A minibinder against a fructose phosphotransferase

Our starting design is a 94-residue minibinder that lays its first two helices, and the loop between them, against protein-N(pi)-phosphohistidine--D-fructose phosphotransferase from Vibrionaceae. Nobody has measured binding here: every structure and outcome is a computer prediction.

Here is the target, possibly one domain of the full protein: MKVVAITACHTGIAHCYMAADRLVEAARTLNIQIKVETQGAMGIENKISEREFDSADHILLATEITPSESDRYAGKTLTITSVQEAINHPIALLKKFK

And here is the starting binder: SEEERIRREVEALLENIEVIRENPGMSERVRRRIARPLAHLVKELIRNPRVRGRVPDSADFIERLIDAYEEGRDVSEEEMIDELERFLRELARN

Predicted complex (target, then binder):
Amino acid sequence: MKVVAITACHTGIAHCYMAADRLVEAARTLNIQIKVETQGAMGIENKISEREFDSADHILLATEITPSESDRYAGKTLTITSVQEAINHPIALLKKFK
Amino acid sequence: SEEERIRREVEALLENIEVIRENPGMSERVRRRIARPLAHLVKELIRNPRVRGRVPDSADFIERLIDAYEEGRDVSEEEMIDELERFLRELARN
Repeated sequence: MKVVAITACHTGIAHCYMAADRLVEAARTLNIQIKVETQGAMGIENKISEREFDSADHILLATEITPSESDRYAGKTLTITSVQEAINHPIALLKKFK
Repeated sequence: SEEERIRREVEALLENIEVIRENPGMSERVRRRIARPLAHLVKELIRNPRVRGRVPDSADFIERLIDAYEEGRDVSEEEMIDELERFLRELARN
């Protein structure tokens, strides 16, 4: 199972990077393949391509703001949650995909 | 206003430091990913003459500390984050 996720937060600093790390760690624990893009103070990092959105089994948005370059997943089914939920309960969040 | 914008920016930066403090189990990799943009944004903040003029000695010090950290000179990540917090709290008080 392959998941792609975007984390984006208002300040673009601690929360989006922490959420990304927590999601990667949780996916490793659950044996889920994940790629997590961050949109923060340093711009878009670990960018998910349109092809990667197309091939993903699940798309997760863990955001406080609307992510940039949303055309990449236009019309696709999304799971939307908060950055705080991804930080606090990443395993519970990813278990929903199993 | 400019003063209100500075205040909100200082508060936001301090909130991010609190996230680090509240998560001592945070990996070194993630802490480093947070520390770099924090340092960058503080350097941007002190480019503002209203900020530098309010705390000129502290602004000079923190700029030198950030430069040393970025150059890999004898400044730990923990030390840098501690001094960023001290600077931001001083700025918020003045």

On the first helix, the binder's N16 hydrogen-bonds to target T11 and the backbone of A14, while V19 rests on target A14, H15 and M18. On the second, binder P37, L38 and L41 gather around target I13, and V30 and I34 cover target M18 and Y17. The binder's R29 and R33 form salt bridges with target D21 and E45. Every mutation we discuss is in the binder, and the starting design is our first lead.

We begin with I34M+L41F. With these mutations, the binder is predicted to hold the target less strongly. In the second helix, I34 sits on target A14 and Y17, and L41 on target I13. The variant has no reliable pose, so we can only suspect that a longer methionine or a bulky ring fits poorly.

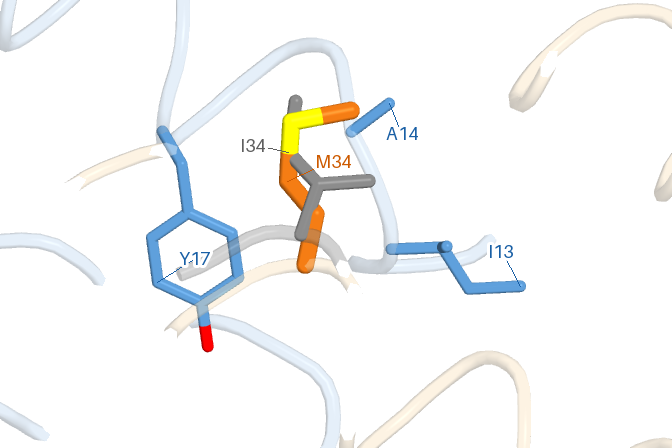
I34M is shown near target I13, A14 and Y17, with the old side chain gray, the new one orange and target residues blue. Only one of the repeated predictions is pictured each time, with dashes for its possible hydrogen bonds; the text goes by what most predictions agree on, which may be fewer bonds.

Round two is R29M+L41E. As far as predicted binding goes, this is detrimental. Methionine cannot keep R29's salt bridge to target D21, and glutamate puts a charge where leucine met the greasy target I13. Either could be costly, but the model finds no trustworthy placement to tell us.

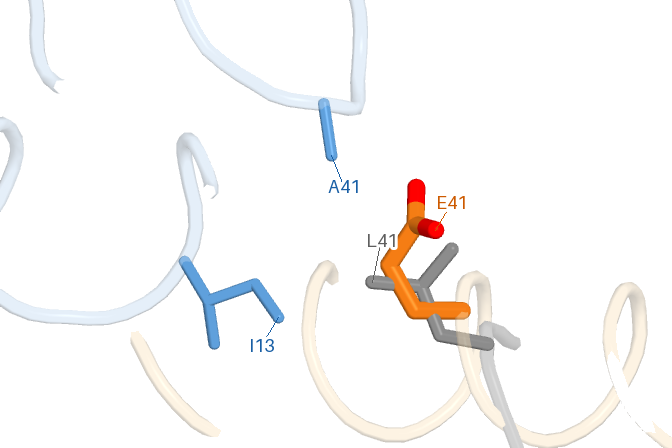
L41E is shown near target I13 and A41.

Round three tries I20L+P37F, which seems, in the model, unfavorable to binding. The binder's I20 has no consistent contact, whereas P37 lies against target I13 and M42. Phenylalanine may need more room than that spot offers, though the new pose is uncertain.

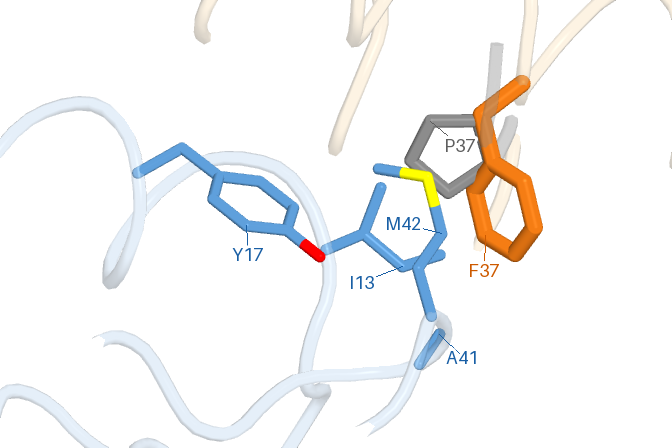
P37F is shown near target I13, Y17, A41 and M42.

For round four's A12L+V19K, the predicted strength of binding shrinks. Binder A12 makes no lasting contact, but V19 lies on target A14, H15 and M18. We get no dependable structure; a plausible cost is bringing a charged lysine onto that largely nonpolar patch.

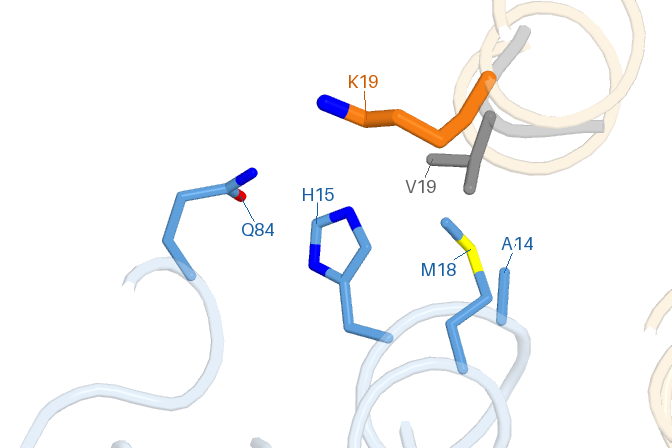
V19K is shown near target A14, H15, M18 and Q84.

Round five brings P37A+L41V, and the binder is expected to bind far more strongly. Both new side chains still touch target I13, though position 37 gives up target M42. The binder's I34 now reaches I13 too, while N16 stops packing on target A14. Smaller residues may let the second helix settle around I13, and alanine suits a helix better than proline. The pair goes forward in the current lead.

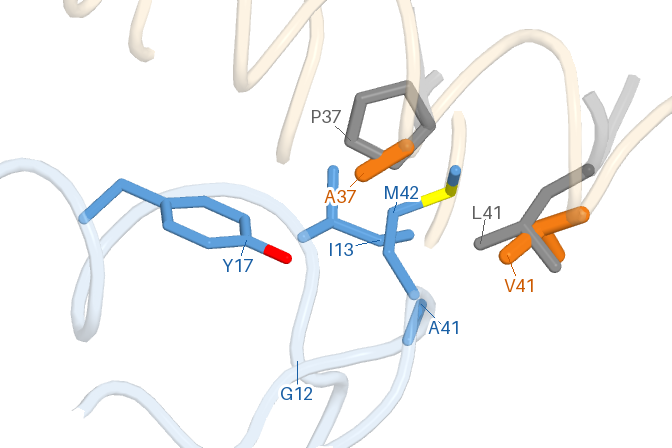
P37A+L41V is shown near target G12, I13, Y17, A41 and M42.

Round six, R33S+A37L, is strongly detrimental to predicted binding. Serine is too short to replace R33, which lies along target Y17 and pairs with target E45. Leucine adds bulk where alanine meets target I13. Both are reasonable suspects, and no convincing pose emerges to separate them.

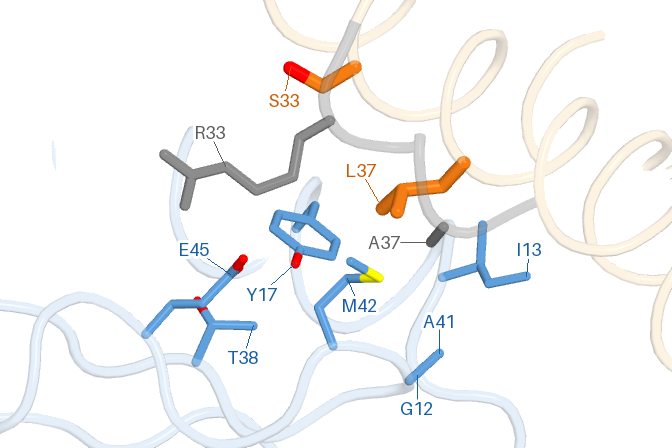
R33S+A37L is shown near target I13, Y17, M42 and E45.

In round seven, R33G+R36M appears highly unfavorable to modelled binding. Glycine loses the salt bridge to target E45 and hardly reaches target Y17. Position 36 only grazes target M42, before and after. That points toward the missing side chain at 33, although glycine may also loosen the helix.

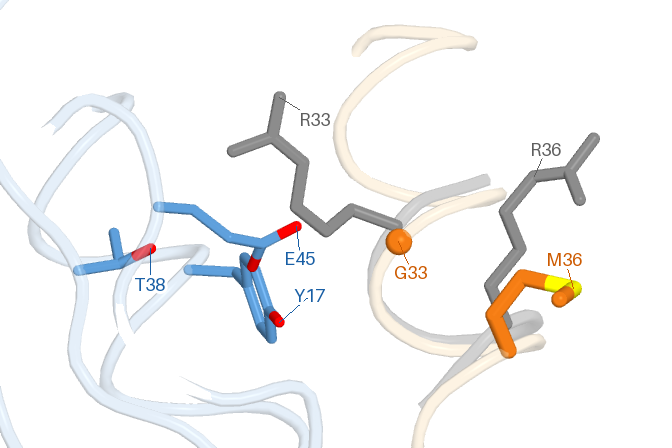
R33G+R36M is shown near target Y17, T38 and E45.

With V30N+A37F in round eight, computed binding strength falls sharply. Polar asparagine replaces a valine that packs against target Y17, M18 and D21, and a large ring replaces the alanine beside target I13. The pose is unresolved, but crowding at 37 would fit the earlier rounds.

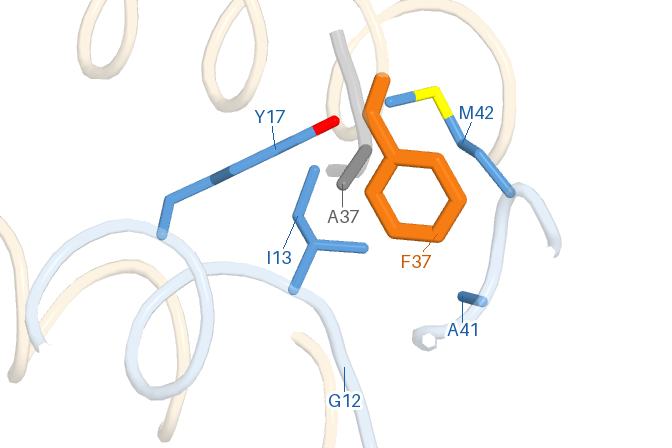
A37F is shown near target G12, I13, Y17, A41 and M42.

Round nine makes A12K+A37P, and the binder is predicted to bind far less strongly. Lysine turns a glancing contact with target T11 into real packing, and binder N16 regains target A14. Proline, however, trades target I13 for Y17 and M42. The binder's I34 loses I13, and both it and V30 lose Y17. I would infer that proline shifts how this helix sits, without clearing the lysine of blame.

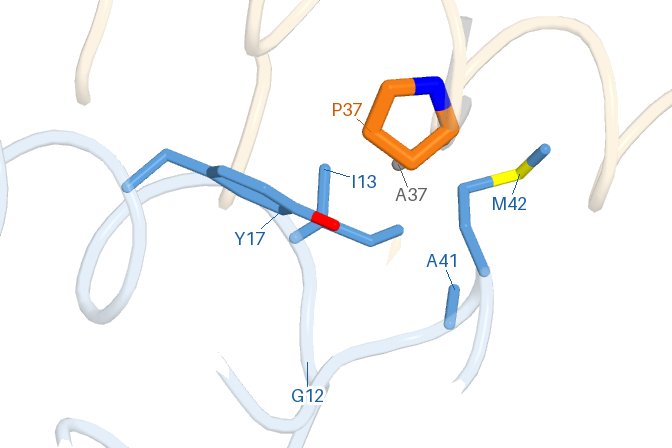
A37P is shown near target G12, I13, Y17, A41 and M42.

Round ten is V19I+R33K, and for predicted binding it is beneficial. In the current lead, V19 touches target A14 and M18; isoleucine, one carbon larger, also reaches H15. Lysine keeps arginine's packing on target Y17, though the salt bridge to E45 is absent from this model. Fuller nonpolar coverage may explain the gain. We carry both mutations forward.

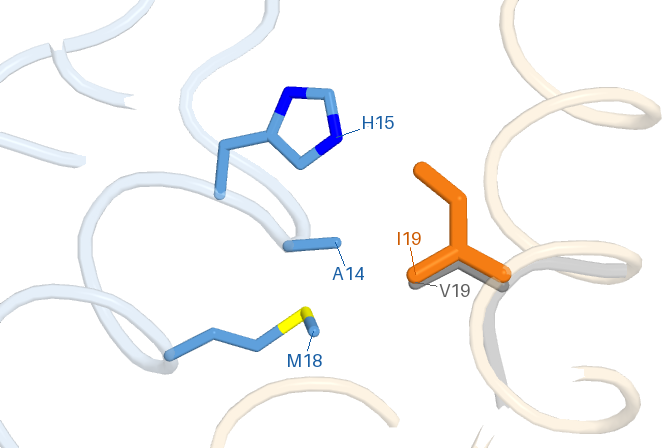
V19I is shown near target A14, H15 and M18.

Round eleven puts N23F+I34L into the current lead, and the prediction looks very unfavorable to binding. In the binder's loop, phenylalanine packs on target M18, which asparagine only brushed. But leucine at 34 keeps just target A14 and Y17, losing I13 and M18, and binder V30 slips off Y17. Leucine has the same atoms as isoleucine, so where the chain branches may matter.

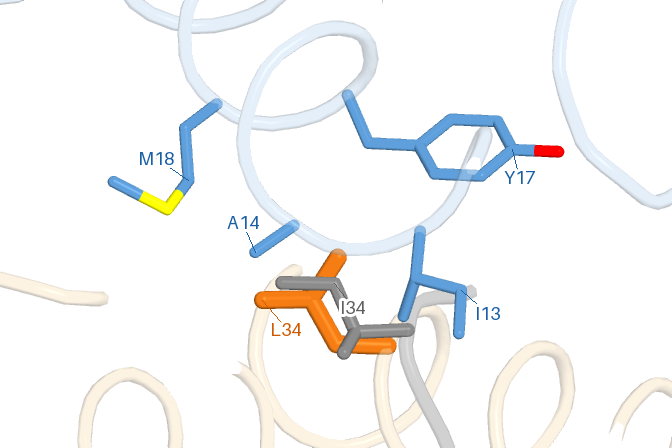
I34L is shown near target I13, A14, Y17 and M18.

For N16K+L38W, round twelve, expected binding strength drops. Lysine packs on target I13 and A14 but loses asparagine's hydrogen bond to the A14 backbone. Tryptophan scarcely meets I13, where leucine packed against it. Meanwhile binder I19 loses target A14, H15 and M18, suggesting that the larger residues displace the first helix.

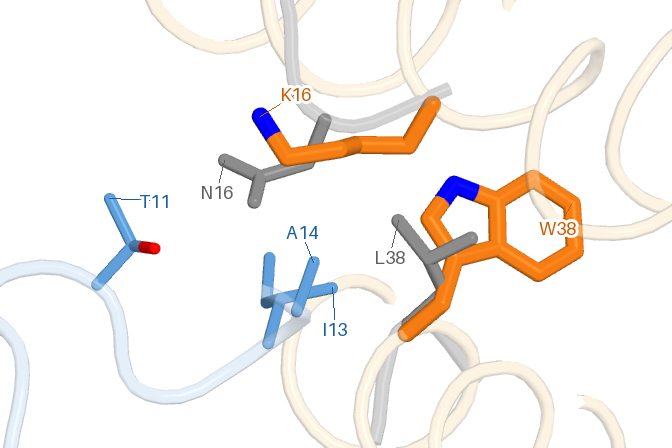
N16K+L38W is shown near target T11, I13 and A14.

If we make L13F+S27P, in round thirteen, the binder is predicted to bind more strongly. The binder's F13, on the first helix, packs against the target's I13, which leucine only skimmed. Proline, like serine, hardly contacts target D21, but may stiffen the loop. Binder R36 gains target M42, while N16 loses its bond to the A14 backbone and I34 loses target Y17. Both mutations join the current lead, and we cannot divide the credit.

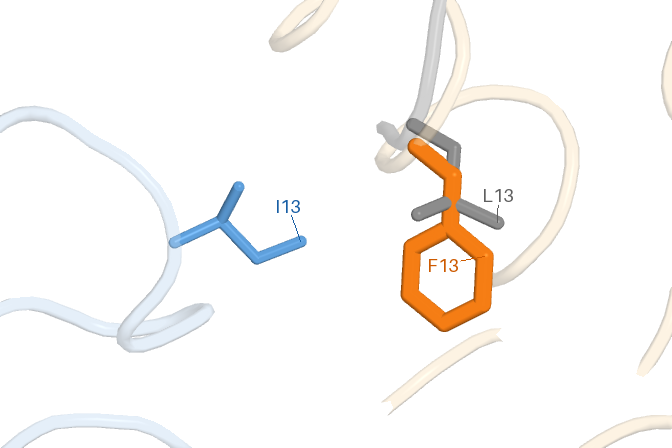
L13F is shown near target I13.

Round fourteen, N16W+P27N, is severely detrimental as far as computed binding goes. Tryptophan gives up the hydrogen bond to target T11 and spreads over I13, A14, H15 and M18, while asparagine at 27 gains a hydrogen bond to target D21. Yet binder I19 again loses its whole patch. A large residue at 16 seems to take over its neighbor's surface, so new contacts need not mean a better fit.

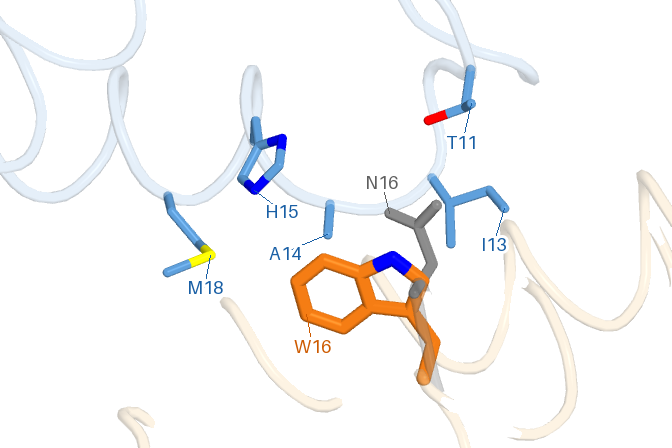
N16W is shown near target T11, I13, A14, H15 and M18.

In round fifteen, P27L+V30I seems very unfavorable to predicted binding. Position 27 stays on the fringe of target D21, position 30 still packs on target M18 and D21, and binder A37 loses target Y17. Such small changes do not explain so large a drop; a looser loop or crowding at 30 is only a guess.

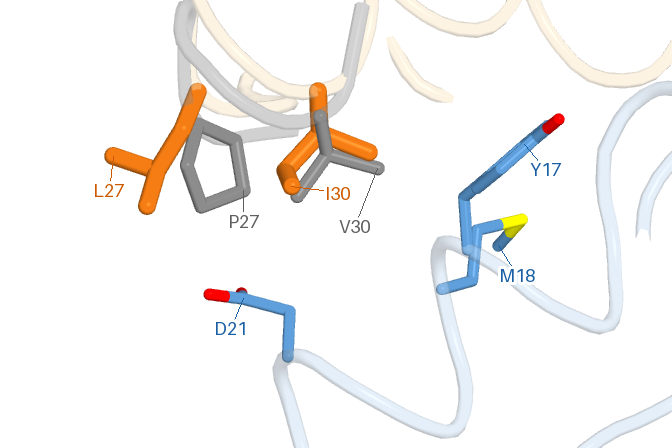
P27L+V30I is shown near target Y17, M18 and D21.

For round sixteen's N23S+I34L, modelled binding strength declines. Serine, like asparagine, makes little contact with target M18. Leucine keeps target A14 and M18 but exchanges I13 for Y17, and binder K33 picks up target M42. Both times we have seen leucine at 34, it has let go of I13, which may be the cost.

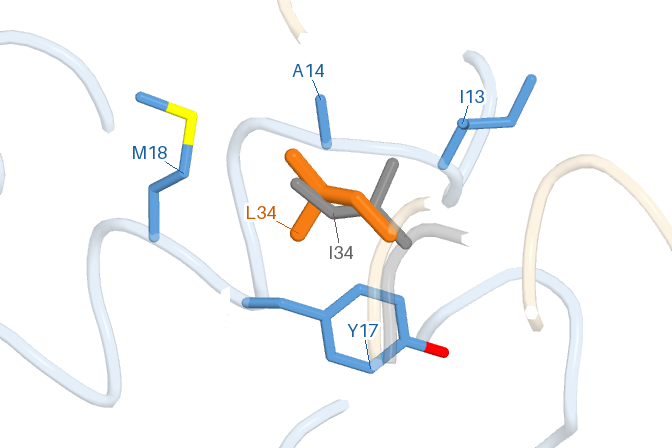
I34L is shown near target I13, A14, Y17 and M18.

Given N23E+V41S in round seventeen, the binder is expected to bind less strongly. Glutamate now packs on target M18, and serine still touches target I13. Binder N16 even recovers its bond to the A14 backbone, and I34 regains target Y17. The contacts alone do not account for the decline, but a hydroxyl is probably a poorer partner for I13 than valine's methyl groups.

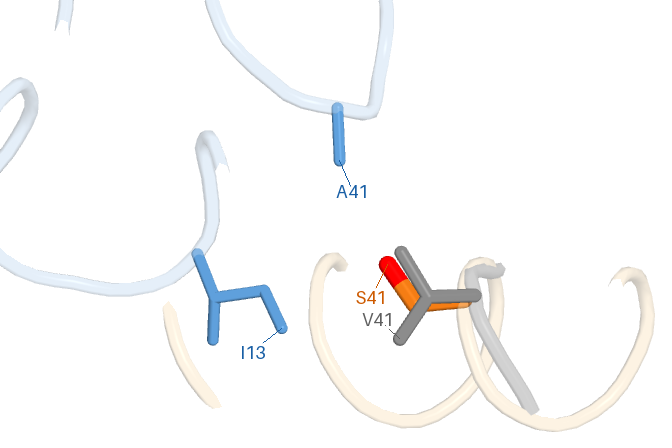
V41S is shown near target I13 and A41.

Round eighteen, I34V+R36K, is roughly neutral for predicted binding. Valine loses target M18 but holds I13 and A14, lysine packs on target M42 as arginine did, and binder N16 regains its bond to the A14 backbone. Valine branches next to the backbone, like isoleucine, which may be why it is tolerated. We keep the current lead.

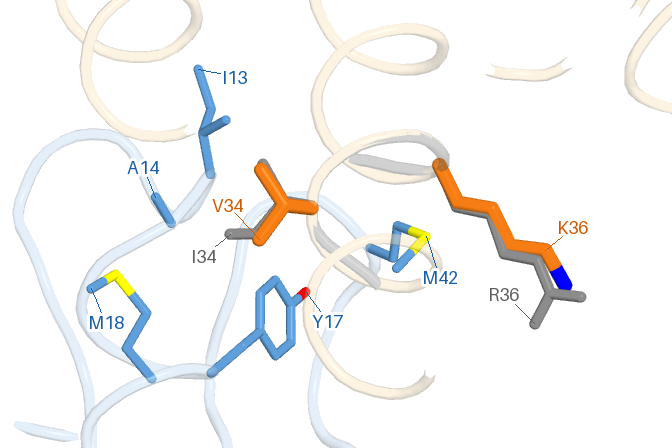
I34V+R36K is shown near target I13, A14, Y17, M18 and M42.

Round nineteen restores two starting residues with P27S+V41L, which appears strongly unfavorable to predicted binding. Serine stays marginal to target D21. Leucine touches target A41 as well as I13, and binder N16 bonds to the A14 backbone. But binder R36 loses target M42, A37 loses target Y17, and H40 loses its hydrogen bond to the target's A41 backbone. Leucine may prop the second helix away, and losing proline may contribute.

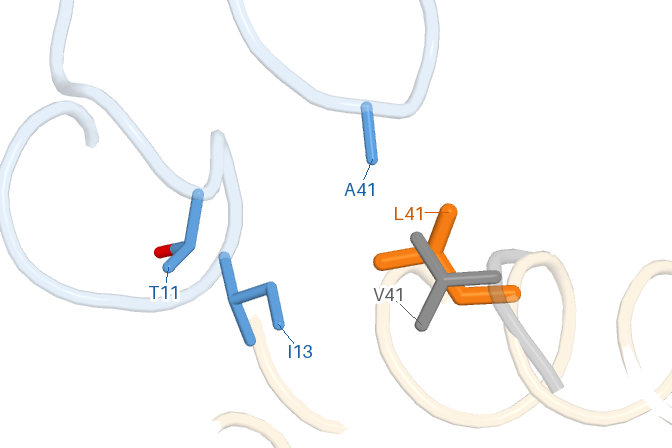
V41L is shown near target T11, I13 and A41.

The best design is therefore the one from round thirteen. It carries L13F+V19I+S27P+R33K+P37A+L41V, has a confidently modelled interface, and is predicted to bind far better than the start.

Its sequence is: SEEERIRREVEAFLENIEIIRENPGMPERVRRKIARALAHVVKELIRNPRVRGRVPDSADFIERLIDAYEEGRDVSEEEMIDELERFLRELARN

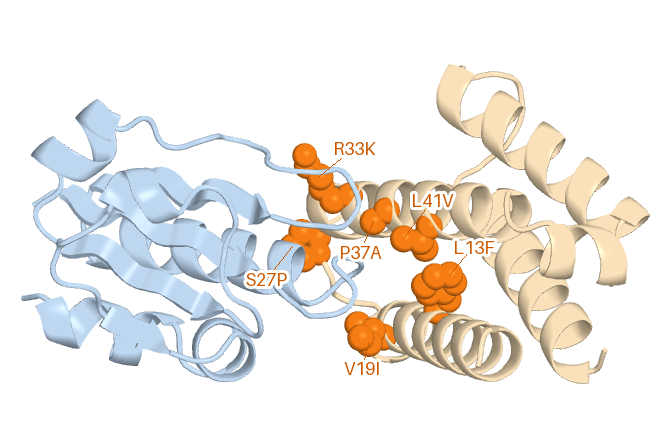
The final complex is shown with the target pale blue, the binder pale orange and side chains that differ from the start as orange spheres.

So what does this target want? Remembering that mutations always came in pairs, the predictions favor a close nonpolar collar around target I13, built from binder F13, I34, A37, L38 and V41. They favor a small residue at 37, valine at 41, and isoleucine or valine at 34. Next door, they favor I19 and V30 against target M18, and proline at 27 in the loop.

Around that core, the favored design has polar anchors: binder N16 bonds to target T11, H40 to the target's A41 backbone, and R29 pairs with target D21. Position 33 appears to need a long, positive side chain along target Y17, and in the final model K33 does pair with target E45. The predictions discourage bulk at binder positions 16, 37 and 41, leucine at 34, very short residues at 33, and polar or charged groups at 19, 30 and 41.